# Binder design against a Rachicladosporium F-box domain-containing protein

The target is an F-box domain-containing protein from Rachicladosporium, possibly a single domain of it.

Target sequence: MSTRIPERRATLLTLPVEVRNEIYSYLLPKRHHLEKTTYIRGSSVSVSHRPPQGVLLLIHPVISQELFDYHRHVARYHLIISHGFALTGEDRDFNSIFTPDVLKCIRHLDIYILANAALLRSFPSETPETAWAEIGRRLEGLCKVFAHSPYLKRVNLRWFDGLPPGPTQLKLKILEVLGTLPREVSFVVDRACYARSFPDIHPPSKVLRQAVDEVIRRLNER

Starting minibinder: GVKYVVYILVIVNNELLEYEYDSKTDDPKELLKEFKKNLKKVIDELISQGYVDKVEPEDVEHAIKQFKELMKAAKKYGINAIVVIALLGLD

Folding the sequences together gives this model.
Amino acid sequence: MSTRIPERRATLLTLPVEVRNEIYSYLLPKRHHLEKTTYIRGSSVSVSHRPPQGVLLLIHPVISQELFDYHRHVARYHLIISHGFALTGEDRDFNSIFTPDVLKCIRHLDIYILANAALLRSFPSETPETAWAEIGRRLEGLCKVFAHSPYLKRVNLRWFDGLPPGPTQLKLKILEVLGTLPREVSFVVDRACYARSFPDIHPPSKVLRQAVDEVIRRLNER
Amino acid sequence: GVKYVVYILVIVNNELLEYEYDSKTDDPKELLKEFKKNLKKVIDELISQGYVDKVEPEDVEHAIKQFKELMKAAKKYGINAIVVIALLGLD
């Protein structure tokens, strides 16, 4: 007598979603990938996971959509906003970097706000005030691109303030533009982020961190 | 005399580290050679101090490409400083 276990074919679509996501993690591994650079602007965009491309998108419509959904869920896009080369204004226009095809991939955006003394020393006409104003204008330009994104859900701010102490209100004012992002967007400040200047170690400004936290809390209550 | 000051700003983990060196040449080939040498020193020091286990080739290539473009911009605008910003060890 033959009791044969029926041949069971495990196709990708018959597996539980948890197992499918594990498979996707091997197809789209965490590997920092440089998406776009604007070297003159002191800005760059990178991502933690390369988006699905090529033959992966041709496998099956459901799988392709799930790969995109998986990528959007796990990927973190990284953008540096600094104040270097404020000579041309080109660093305030992010449309060439964040095209519609790129925007639809971005659910999590990490913004690195970088104010740095080496950049000031490199541009003698710059002051801490003009540096923060430029950061604000670049952030405004970024927010214009994302203002109507239905995909962006989370913005993580990483704050690297390596300039001499100055008016906290100027630094906080630049964050107000974040309020132009869709209401669905939540904001997080990474409290572990801080800048250290060589040759000495400067502790993070507690007053500034607390003030930034309060602005972010109010933005999240929109 | 000094023709350029080159800064290498590294964001690693939750820290910004600053490295700098002077260059006495304005020859693009020598500037690039010097940058690659100094970038290697920075990377070796970061690994030695335990900031990262390794640096991905893509991150090195990005820093080199950034330096090339900034060198052109510095010449175009008459700026005697080049500031390269490197993201290493992101998570």

All structures and changes in binding described here are predictions, not measurements.

## The binder's strands and helix 2

The first mutant, N14E, alters a binder loop residue that rests against the target's Ala192 and Cys193. In silico it is about level with the starting design and is not kept. The glutamate forms a salt bridge with the target's Arg191, which may only make up for the contacts it gives up.

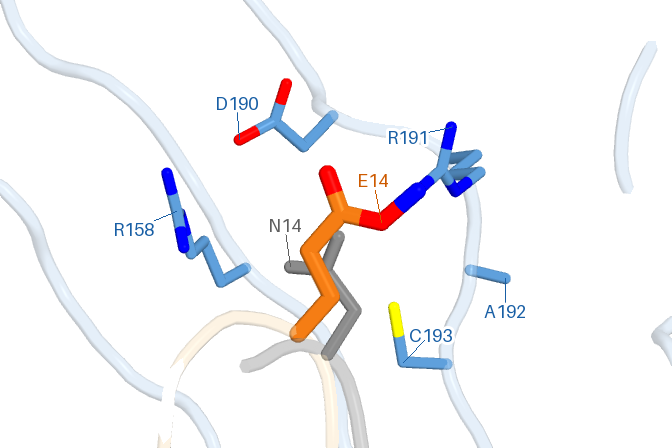
N14E near the target's Arg191, Ala192 and Cys193, with the old side chain gray, the new one orange and target residues blue. Only one of the repeated predictions is pictured each time, with dashes for its possible hydrogen bonds; some don't hold up in repeat predictions, and the text doesn't count them.

E18R and D91V come together. The binder's Glu18, on strand 2, hydrogen-bonds to the target's Asn116 and pairs with Arg121, while its terminal Asp91 only grazes the target's Lys30 and Arg158. The mutant underperforms in silico. Arg18 makes neither of the glutamate's bonds, and Val91 just brushes the target's Lys30. Charge reversal near the target's Arg121 is a plausible cost, though the two changes cannot be separated.

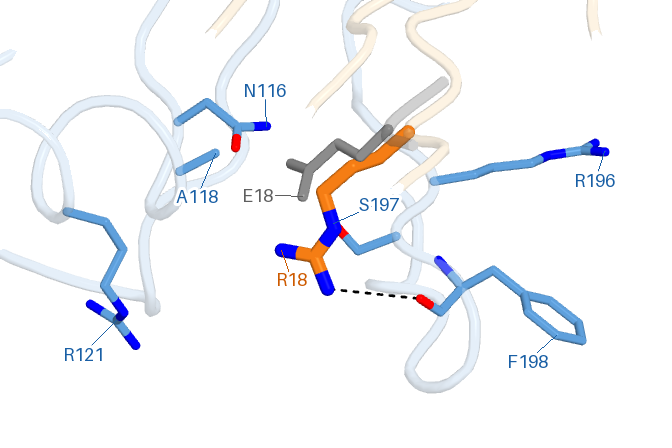
E18R with the target's Asn116, Ala118, Arg121 and Phe198.

K65A trims a lysine on the binder's helix 2 that has no lasting contact with the target. The computed outcome is essentially unchanged, so the starting design stays. Alanine makes no contact either, suggesting that this side chain matters little here.

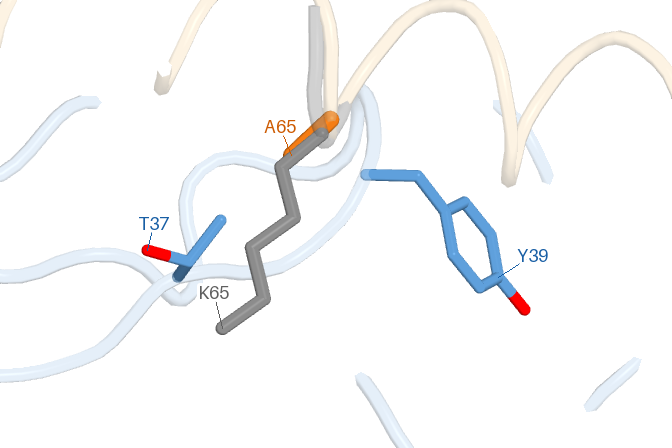
K65A near the target's Thr37 and Tyr39.

L16F and I85L alter two hydrophobic strand residues of the binder. Leu16 sits against the target's Leu114, Phe160 and Ala195, and Ile85 against its Ile80 and Leu114. Together they underperform in silico. Phe16 trades the target's Ala195 for Phe198, while Leu85 keeps the same partners. The patch may be sensitive to shape, as phenylalanine is bulkier and leucine suits a strand less well than isoleucine.

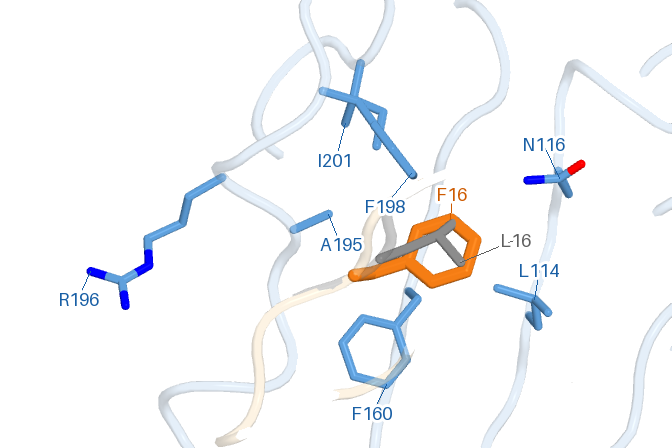
L16F among the target's Leu114, Phe160, Ala195 and Phe198.

N13Y replaces a binder loop asparagine that only skims the target's Arg158. In silico it underperforms the starting design by a wide margin, and no reliable binding arrangement emerges. So faint a contact does not explain this. Asparagine tolerates unusual backbone angles and may be needed for the turn between strands 1 and 2.

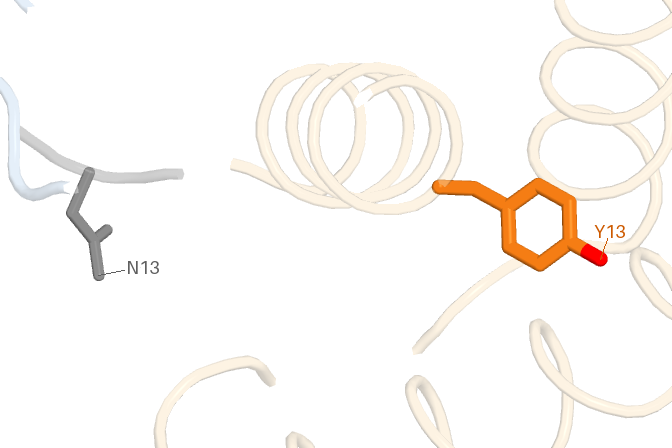
N13Y laid onto the earlier design's pose, with no target residue close enough to draw.

E18A and I79T remove the binder's Glu18, partner of the target's Asn116 and Arg121, and its loop residue Ile79, which nestles against the target's Phe85 and Phe123. This mutant underperforms in silico. Ala18 retains only glancing contacts, Thr79 has none that persist, and the binder shifts position, losing several strand contacts. Either the missing charge pair or the missing hydrophobic contact could be responsible.

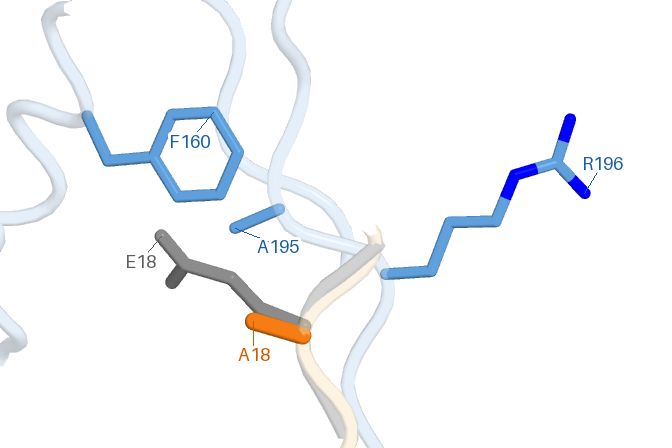
E18A near the target's Phe160, Ala195 and Arg196, with the old binder laid onto the new pose.

## The binder's tail, strand 3 and the approach to helix 2

L90V shortens a residue in the binder's tail that touches the target's His32, His78 and Tyr112. It outperforms the starting design in silico and becomes the best design so far. Valine keeps both histidines and lets go of the tyrosine. A smaller hydrophobic group may fit more comfortably, although the contacts show no obvious gain.

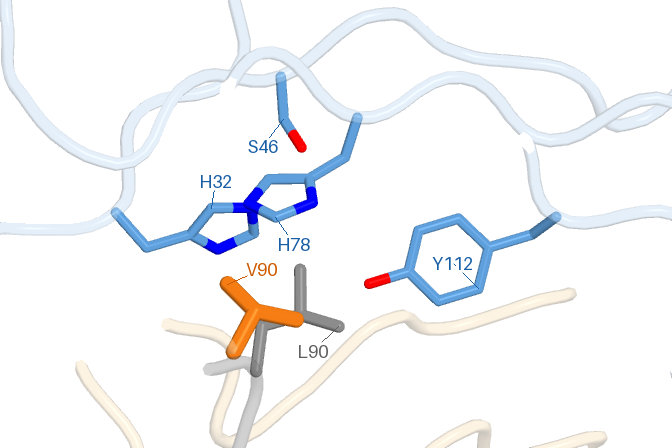
L90V beside the target's His32, His78 and Tyr112.

Building on L90V, the next mutant adds P57K and A81D. The binder's Pro57, on helix 2, makes no consistent target contact, and its Ala81, on strand 3, lies against the target's Ser122. The pair underperforms in silico. Lys57 finds no partner, and Asp81 stays on Ser122 without pairing with the target's nearby Arg121. An unpaired charge could be costly, as could losing a proline that helps start the helix.

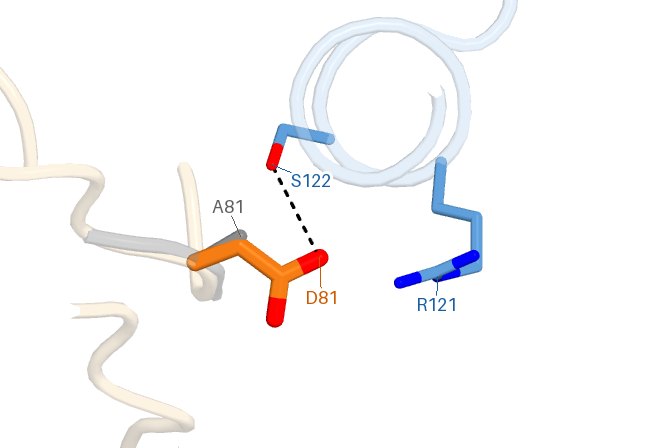
A81D next to the target's Arg121 and Ser122.

E18D is combined with E58F. In the best design so far, the binder's Glu18 pairs with the target's Arg121 and touches Phe198, while its Glu58 pairs with the target's Arg31. In silico, the result underperforms. The shorter Asp18 contacts the target's Ser197 and Phe198, leaving Arg121 to the binder's Glu20. Phe58 lies along the target's His32, His33 and Leu34. These new contacts apparently do not repay the two original salt bridges.

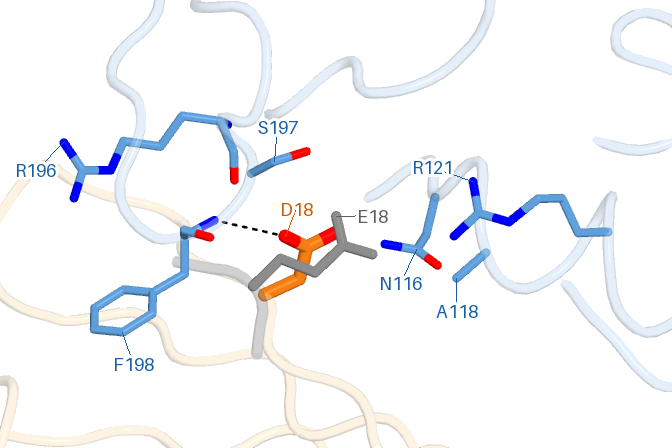
E18D with the target's Arg121, Ser197 and Phe198.

E56Y changes a binder loop residue just before helix 2 that has no regular target partner. The mutant ties with the best design so far in silico and is set aside. Tyrosine reaches the target's Arg31 and His32, but the added contact brings no evident benefit.

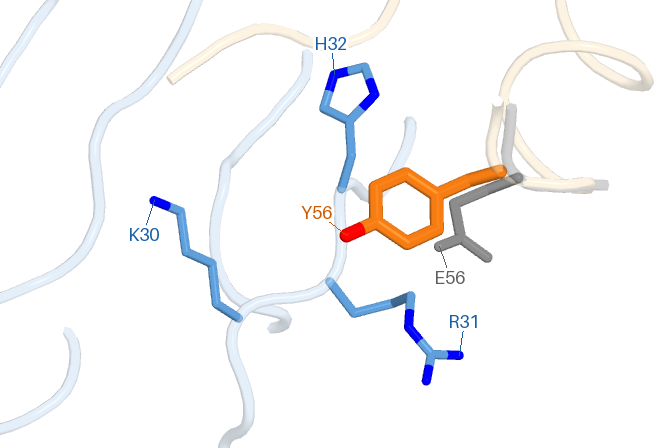
E56Y near the target's Lys30, Arg31 and His32.

## The binder's loops and the end of helix 2

N14D revisits the binder's Asn14, which now hydrogen-bonds to the target's Asp190. This change outperforms L90V alone in silico and is carried forward. Aspartate forms a salt bridge with the target's Arg158, and across the interface the binder's Asp59 gains one with the target's Arg31. The earlier glutamate paired with Arg191 instead, so side-chain length may select the more useful partner, although the two were tried in slightly different designs.

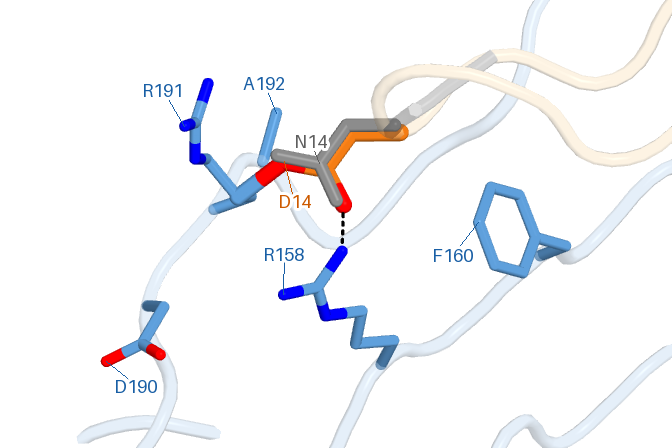
N14D near the target's Arg158, Asp190 and Arg191.

E56Y returns, this time added to L90V and N14D, where the binder's Glu56 touches the target's Arg31. The mutant underperforms heavily in silico. Tyrosine also touches Arg31, but its neighbours rearrange: the binder's Asp59 cedes its Arg31 salt bridge to Glu58, and Asp59 and His62 lose hydrogen bonds to the target's His33 and Glu35. Disruption of this polar network may explain why a previously neutral change now hurts.

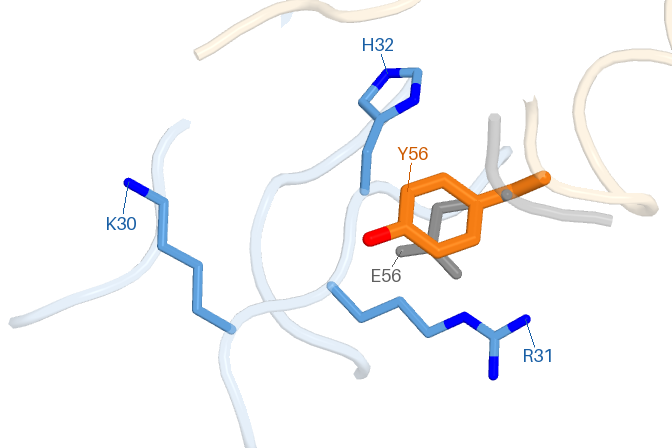
E56Y with the target's Lys30, Arg31 and His32.

Y77R replaces a ring at the end of the binder's helix 2 that leans on the target's Thr88. It underperforms in silico. Arginine keeps that contact and adds a hydrogen bond to the Thr88 backbone, but the binder's Ile79 loses the target's Phe85. The ring may support local hydrophobic packing better than a flexible, charged chain does.

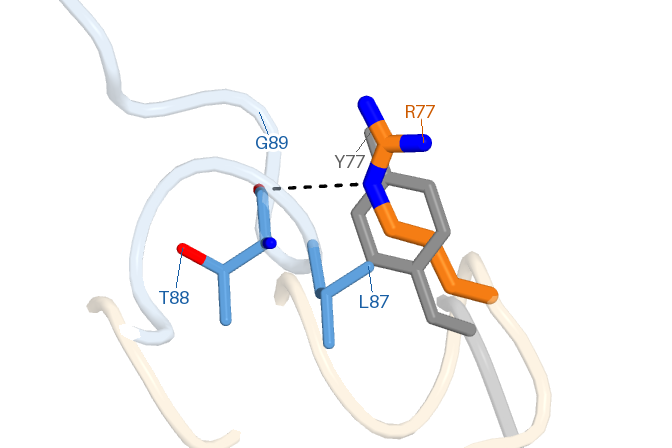
Y77R beside the target's Leu87, Thr88 and Gly89.

E56Y is next paired with A81N. The binder's Glu56 touches the target's Arg31, and its Ala81 contacts the target's Ser122, including through a backbone hydrogen bond. In silico the pair outperforms the best design so far, and both changes are kept. Tyr56 lies against the target's Lys30 and Arg31, while Asn81 touches Arg121 and Ser122 and hydrogen-bonds to the Arg121 backbone. Since E56Y alone did badly in the same design, A81N appears to make the difference, though it is never tried alone. Its amide can donate a hydrogen bond, which the earlier aspartate's side chain could not.

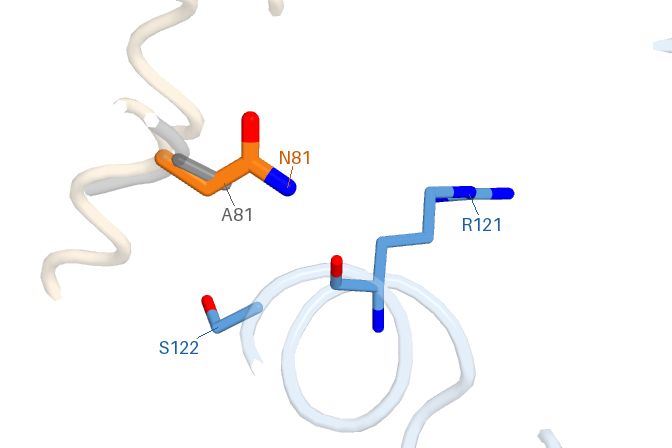
A81N against the target's Arg121 and Ser122.

## The target-facing side of helix 2

Y56D and L70F alter the binder's Tyr56, lying on the target's Lys30 and Arg31, and its Leu70, lying on the target's Tyr39 and Phe85. The mutant underperforms sharply in silico. Asp56 keeps only Arg31. Phe70 adds the target's Ile40, but the binder's Glu69 and Ala73 both lose the target's Tyr39. The larger ring may crowd the helix, though the loss of tyrosine could also contribute.

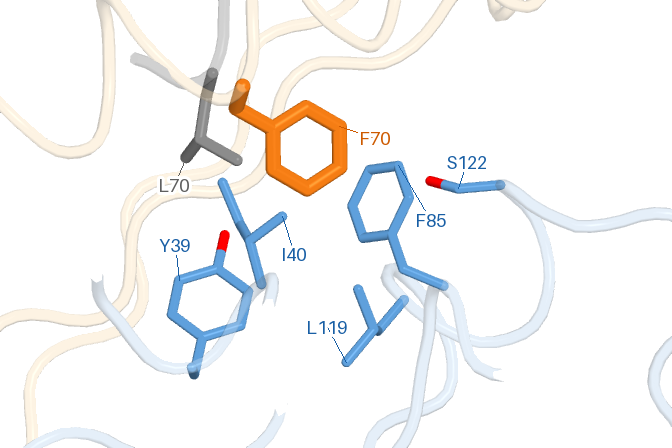
L70F among the target's Tyr39, Ile40 and Phe85.

E69A comes with L87H. The binder's Glu69 touches the target's Thr37 and Tyr39 and hydrogen-bonds to the Thr38 backbone, while its Leu87, on strand 3, sits against the target's His78 and Tyr112. In silico, these changes underperform by a long way. Ala69 retains only Tyr39, and His87 turns to the target's Ile80. Both the lost hydrogen bond and a polar ring in a largely hydrophobic site are plausible causes.

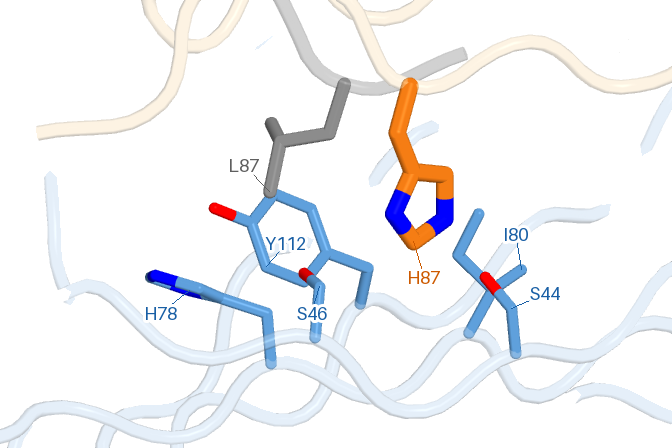
L87H near the target's His78, Ile80 and Tyr112.

H62A and A73E both fall on the binder's helix 2. His62 touches the target's His33 and hydrogen-bonds to its Glu35, and Ala73 fits against the target's Tyr39 and Phe85. The combination underperforms in silico. Ala62 keeps only His33, and Glu73 leaves the two rings for the target's Ile40. Losing a hydrogen bond or putting a charge into a hydrophobic spot could each account for this.

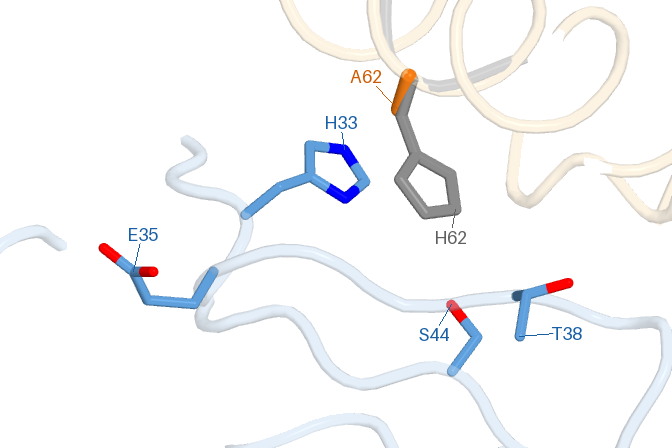
H62A beside the target's His33 and Glu35.

## What this target wants from a binder

The best design overall carries N14D, E56Y, A81N and L90V. It far outperforms the starting design in silico, with a confidently predicted interface.

Final sequence: GVKYVVYILVIVNDELLEYEYDSKTDDPKELLKEFKKNLKKVIDELISQGYVDKVYPEDVEHAIKQFKELMKAAKKYGINNIVVIALLGVD

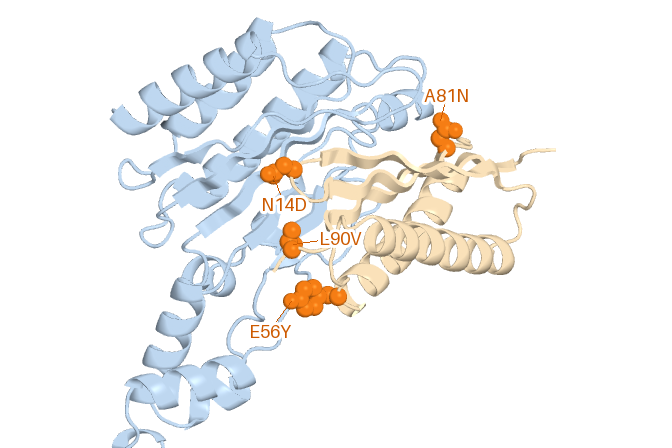
The final complex, with the target pale blue, the binder pale orange and side chains that differ from the start as orange spheres.

The predictions favor aliphatic side chains on the binder's strands. Ile11, Leu16, Ile85 and Leu87 together cover the target's His78, Ile80, Tyr112, Leu114 and Phe160, with a compact Val90 alongside. The binder's Leu70, Ala73, Tyr77 and Ile79 gather around the target's Phe85 and neighbouring Tyr39 and Phe123.

Around these patches, the models favor well-placed polar groups. The binder's Asp14, Glu15 and Asp59 pair with the target's Arg158, Arg196 and Arg31, respectively. Its Glu18, His62, Glu69 and Asn81 hydrogen-bond to the target's Asn116, Glu35, Thr38 backbone and Arg121 backbone. Tyr56 is favored only together with Asn81.

The predictions argue against tyrosine at binder position 13 and arginine at 77. Less certainly, because the changes came in pairs, they discourage replacing Glu18, removing hydrogen bonds along helix 2, or adding bulk or polarity to the hydrophobic patches.